The starting design was an 84-residue minibinder that lay with its second and third helices, and the loop between them, against a mostly helical face of a DUF892 family protein from Micromonospora globbae. All structures and effects on binding described here are a model's predictions, presumably reasonable guesses, and none was measured.

Target: MKNAHELFLYELGVMSQAERSGSILLSILIAKRVNNPELEQILHRLEDDSHNHADNINACLRDIHASTIHASTAAVDGIRTDFEEFTRLQPTPEILDLYALDTAKRFTHIAIATYQNLTDTAQALKHHTCHGKLNTNLTDKQQSATHLEHIRNTVAQQISAT

Starting binder: MSVEEVKKMDEYELIALFNRASTNAEKAKNPKYAGKGRKDKLQALMELMAEAKKSGKPEALFAFLKKHGLSDEIANAIVEVVKQ

Modelled complex:
């Protein structure tokens, strides 16, 4: 790996794999989560967003006539494994909701960090169409992170109230 | 999506595949679909997958997959992975 263009292709591959692994993670969270309707609604939106965001990454690759380099999925796969191990502890529905929110939050923040790097690099390389699509993805993830935090605060307060 | 890709999937990847297919089918009927009933469908899928694995009788699982937008070819591949 020798230049900013090759790093950009690698990071697009990382984020493409992360959105695919994230879609699996979010589907698991939807399937296991049972109680909070705001959580159900945002998990559905996050899963749809992962699809749309992967489509935007593919559009970027077509625009610059490139393919991704194979990249690790370890970060998001680890988040999935942690959630799956947690469910084996047989948490109450309320505690499961809280941990599912935290799990979705972890995925969302990995995505934010990676899209921030991608948008900066796309701008530096003057890939203006890619920059616009990646910035849309970044903005979506940032809005979702804020929304997740609001729901989490409400859920955490409900658990603390006796 | 190919049969060869499905044969390599674990249980959670199959759930994600179904989630995507059933959501696309719902959006084809109503583009404003916002996920109503998705949790119930995924829980029903998990129950049917567990029953097919336990009983070795996949007919209810196959019918459910077809009902929710999967082709015969992909539904058969999922059934074969579940029965292993």
């Amino acid at each position: 790996m020798k230049n900013a263009h090759e790093l950009f292709l690698y990071e697009l591959g990382v984020m493409s794999q992360a959105e695919r692994s994230g879609s699996i993670l979010l589907s698991i969270l939807i399937a296991k989560r049972v109680n909070n309707p705001e959580l159900e609604q945002i998990l559905h939106r996050l899963e749809d967003d992962s699809h749309n965001h992967a489509d935007n990454i593919n559009a970027c690759l077509r625009d610059i006539h490139a393919s991704t380099i194979h990249a690790s999925t370890a970060a998001v796969d680890g988040i999935r494994t942690d959630f799956e191990e947690f469910t084996r502890l047989q948490p109450t529905p309320e505690i499961l909701d809280l941990y599912a929110l935290d799990t979705a939050k972890r995925f969302t923040h990995i995505a934010i960090a990676t899209y921030q790097n991608l948008t900066d690099t796309a701008q530096a390389l003057k890939h203006h169409t890619c920059h616009g699509k990646l910035n849309t993805n970044l903005t979506d993830k940032q809005q979702s992170a804020t929304h997740l935090e609001h729901i989490r605060n409400t859920v955490a307060q409900q658990i603390s109230a006796t | 999506m190919s049969v060869e890709e499905v044969k390599k999937m674990d249980e959670y990847e199959l759930i994600a595949l179904f989630n995507r297919a059933s959501t696309n089918a719902e959006k084809a009927k109503n583009p404003k679909y916002a996920g109503k009933g998705r949790k119930d469908k995924l829980q029903a899928l998990m129950e049917l997958m567990a029953e097919a694995k336990k009983s070795g009788k996949p007919e209810a699982l196959f019918a459910f997959l077809k009902k929710h937008g999967l082709s015969d070819e992909i539904a058969n591949a999922i059934v074969e992975v579940v029965k292993q």

On the binder's helix 2, Y12 and A16 covered target I28 and I24, N19 hydrogen-bonded to target S27, and R20 and K27 reached target H51 and D48. On helix 3, L42 rested on target I30 and A31, flanked by polar contacts from binder R38, K39 and Q43.

The first candidate, K39Y, was predicted to be harmful. In helix 3, the lysine had formed a salt bridge with target E40 and a hydrogen bond to the backbone of target V34, despite the like charge of target R33 nearby. Tyrosine could not keep the salt bridge, but the variant had no reliable pose to confirm that explanation.

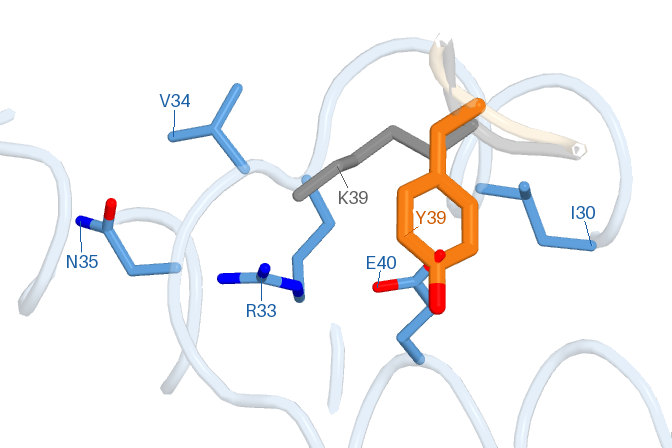
K39Y laid onto the earlier design's pose near target R33, V34 and E40, with the old side chain gray, the new one orange and target residues blue. The close-ups each come from a single predicted structure, whose polar contacts are dashed; the discussion ignores those that don't recur across predictions.

M46Q, further along helix 3, was predicted to be harmless but no gain, so the starting design remained the incumbent. Methionine had only grazed target A31 and K32, and glutamine grazed A31 alone. So peripheral a position apparently tolerated a polar side chain.

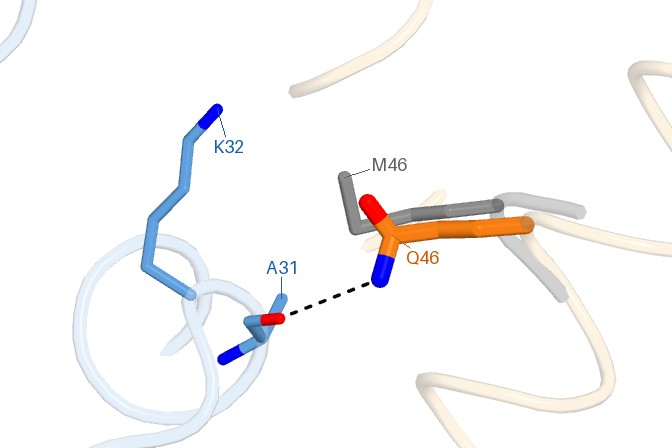
M46Q beside target A31 and K32.

With D10A, predicted affinity fell. The substitution removed the carboxylate, in the loop before helix 2, that had paired with target R80. Losing that pairing was a plausible cause, though the model could not place the variant with confidence.

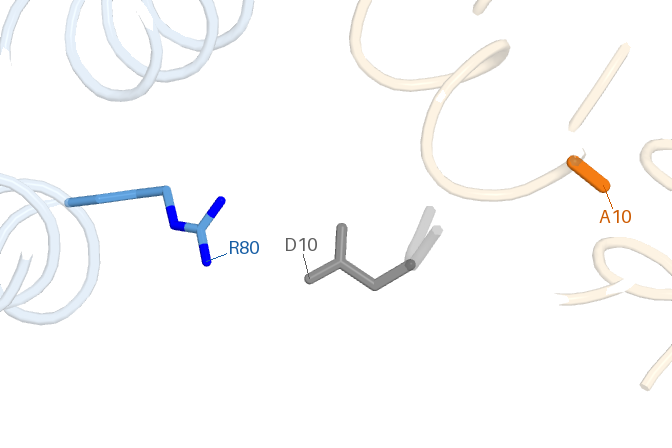
D10A laid onto the earlier design's pose near target R80.

A34E raised predicted affinity sharply and became the incumbent. In the loop between helices 2 and 3, alanine had brushed target H44, and glutamate made only light contact with target Q41 and H44. Binder D10 also lost its salt bridge to target R80, so the contacts did not explain the gain.

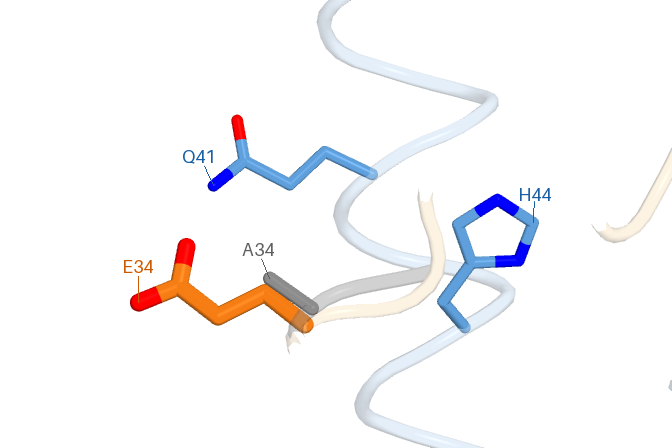
A34E beside target Q41 and H44.

Q43L was predicted to be very harmful. From helix 3, the glutamine had hydrogen-bonded to the backbone of target A31, whereas leucine lay against target R33. A hydrocarbon side chain cannot satisfy a backbone polar group, which probably explained the cost. The return of binder D10's salt bridge did not compensate.

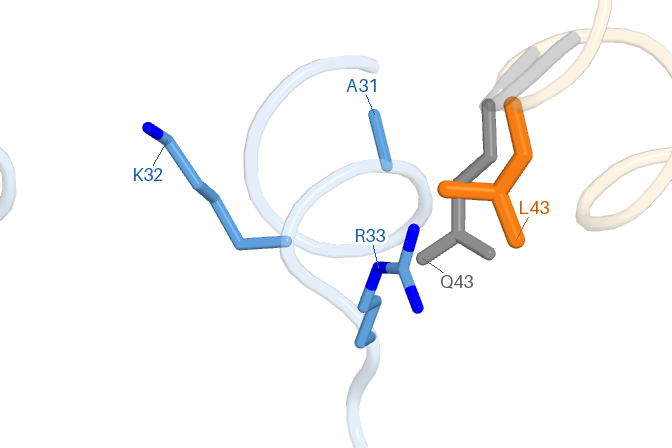
Q43L with target A31, K32 and R33.

Predicted affinity dropped with Y12L, near the start of helix 2. Tyrosine had lain against target I28 and E84. Leucine touched target I28 and R80, and binder I15 also met I28. A purely nonpolar side chain perhaps suited this partly charged patch less well.

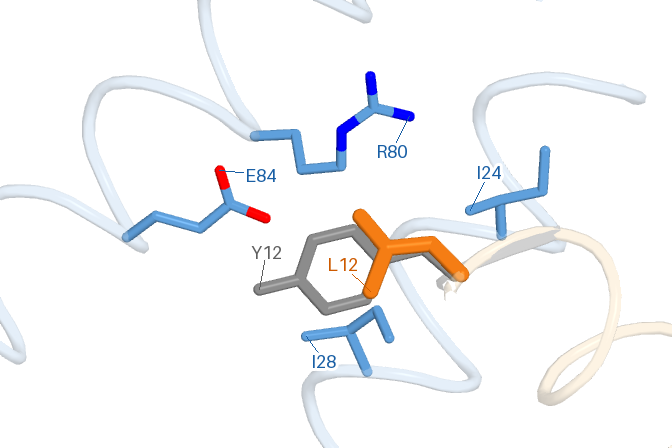
Y12L among target I24, I28, R80 and E84.

For N19Q, the predicted fall in affinity was large. The asparagine, midway along helix 2, had both nestled against target S27 and hydrogen-bonded to it. Glutamine carries the same amide one carbon further out, which may have overshot the serine, although no dependable pose emerged to show it.

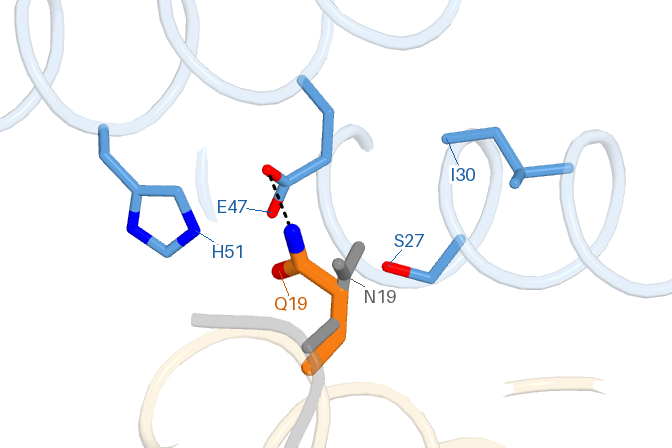
N19Q near target S27, I30 and E47.

Y12D was predicted to be helpful and joined A34E in the incumbent. Aspartate kept the tyrosine's contact with target I28 and added a salt bridge to target R80, while binder I15 and M46 settled against target I28 and K32. The new charge pair likely outweighed the aspartate's closeness to acidic target E84.

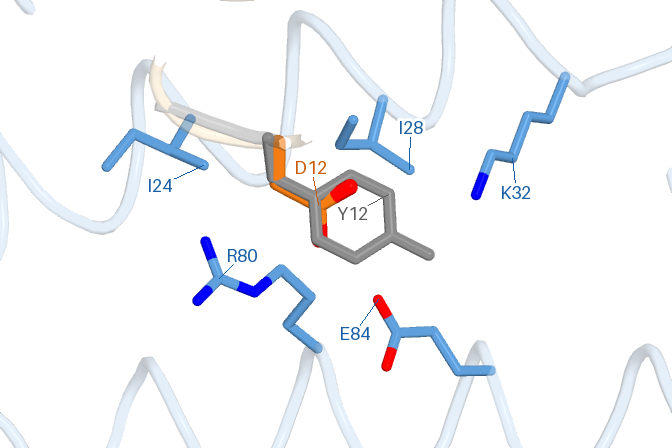
Y12D among target I28, K32, R80 and E84.

At the same position, D12W lowered predicted affinity. Tryptophan spread across target I28, A31 and K32 but gave up the salt bridge to R80, which passed back to binder D10. The contacts of binder I15 and M46 disappeared too. A broad ring seemed a poor exchange for a small, well-placed charge.

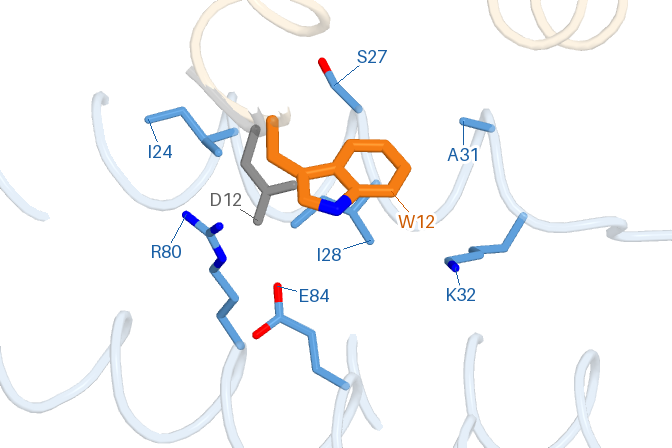
D12W among target I28, A31, K32 and R80.

K27R left predicted affinity about level, and the incumbent kept its lysine. Both side chains made a salt bridge from helix 2 to target D48, suggesting that either positive group could serve.

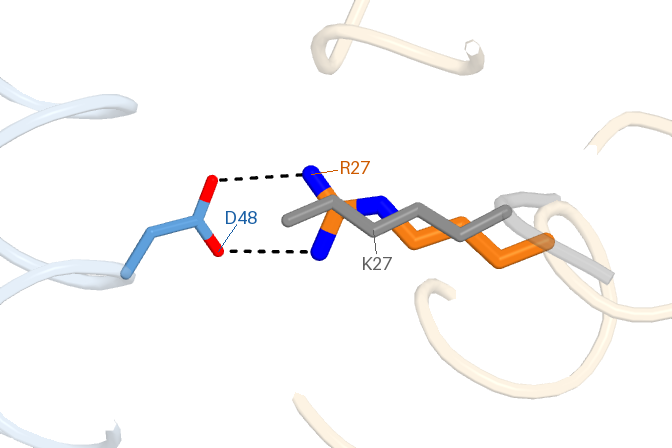
K27R opposite target D48.

The next candidate, G35R, brought a steep fall in predicted affinity. The loop glycine had made a backbone hydrogen bond to target H44. Arginine instead lay against target H44 and R45 and paired with D48, while binder N19 lost its close fit against target S27. Despite the added salt bridge, the bulk may have shifted the binder, or the loop may have needed glycine's backbone freedom.

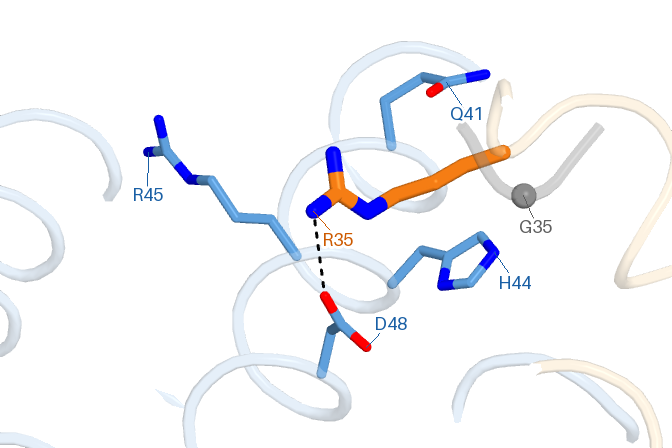
G35R among target Q41, H44, R45 and D48.

Predicted affinity rose with R38Q, and the substitution was carried forward. Early in helix 3, arginine had leaned on target H44 and formed salt bridges with target E47 and D48. Glutamine had only a backbone hydrogen bond with target E40, and binder G35 lost its bond to H44. However, binder T23 and Y33 now closed against H44, and binder R20 against D48. Removing the long arginine may have let these neighbours fit better.

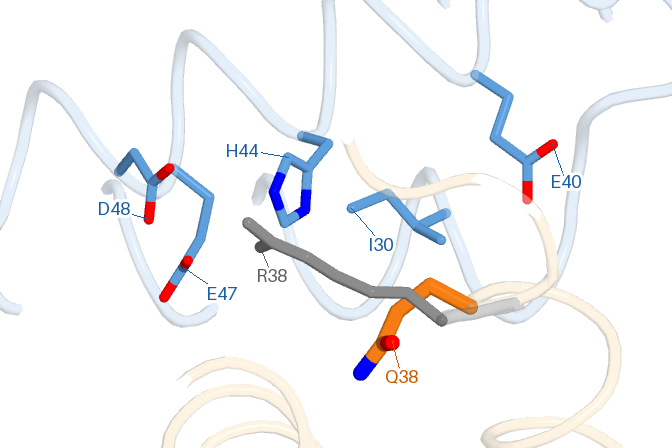
R38Q with target E40, H44, E47 and D48.

The model predicted L42N to be strongly harmful. In helix 3, leucine had covered target I30 and A31, and asparagine reached only A31. New salt bridges from binder E11 and D12 to target K32, and a hydrogen bond from binder N19 to target E47, did not offset the change. Trading hydrophobic cover of I30 for a polar amide was the likely cost.

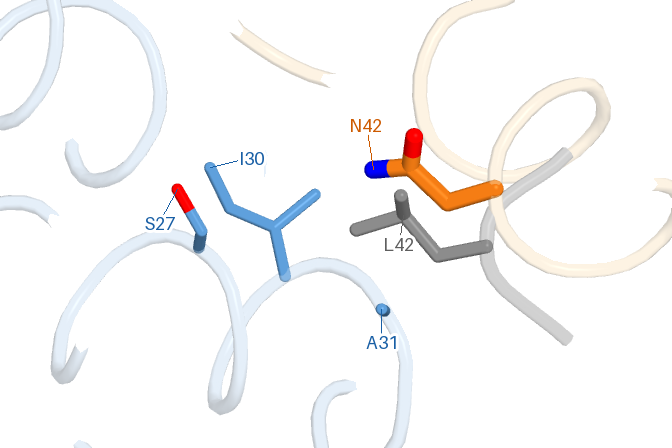
L42N against target I30 and A31.

D12Y, which restored the original tyrosine, was predicted to be harmful. The ring touched target I28 and E84 and hydrogen-bonded to E84, but could not replace the aspartate's salt bridge with target R80. The preference for aspartate therefore held with R38Q present.

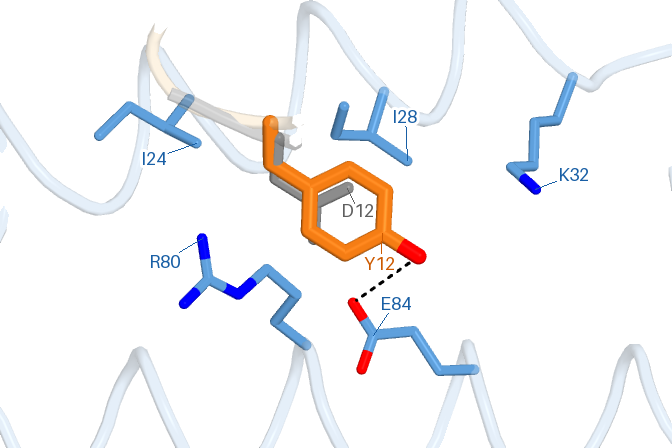
D12Y among target I28, R80 and E84.

With N19S, predicted affinity fell a long way. The shorter serine scarcely reached target S27 and lost the asparagine's hydrogen bond. Binder T23 also came off target H44, while binder K39 gained a bond to target N35. Since both a longer and a shorter polar residue fared poorly, the position appeared to need asparagine's particular reach.

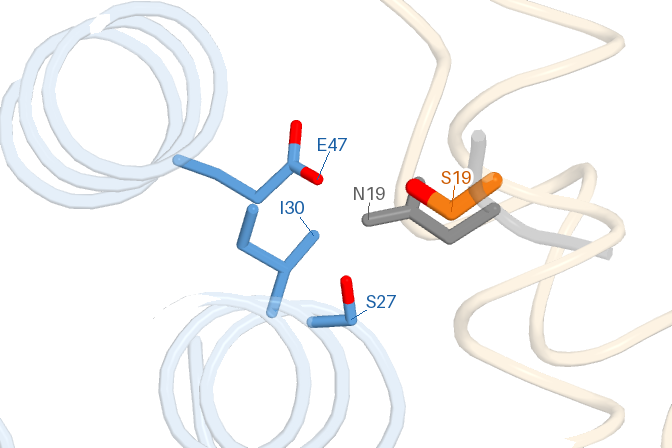
N19S near target S27, I30 and E47.

The best design overall carried Y12D/A34E/R38Q. Its predicted affinity was far above that of the start, and its interface was modelled with confidence.

Final binder: MSVEEVKKMDEDELIALFNRASTNAEKAKNPKYEGKGQKDKLQALMELMAEAKKSGKPEALFAFLKKHGLSDEIANAIVEVVKQ

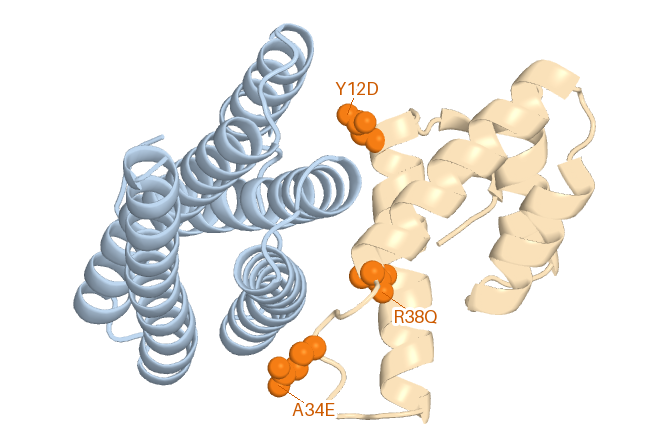
The whole final complex, with the target pale blue, the binder pale orange and the side chains that differ from the start as orange spheres.

Against this target, the predictions favored a hydrophobic contact held in place by well-fitted polar ones. The most sensitive binder positions called for leucine at 42 over target I30 and A31, asparagine at 19 on target S27, glutamine at 43 bonding to the A31 backbone, and glycine at 35. Binder I15 and A16 covered target I28 and I24, though neither was varied.

Around these, the predictions preferred aspartate at 12 facing target R80, glutamate at 34, which hydrogen-bonded to target Q41 in the final model, and glutamine over arginine at 38. Binder D10 and K39 were better kept in the one test each received. Position 27 accepted lysine or arginine opposite target D48, and position 46 accepted methionine or glutamine. The changes to avoid were aromatic or leucine side chains at 12, bulk at 35, a different length at 19, a polar residue at 42 and a nonpolar one at 43. Extra salt bridges alone did not ensure higher predicted affinity, least of all when the fit at target S27 or I30 was disturbed.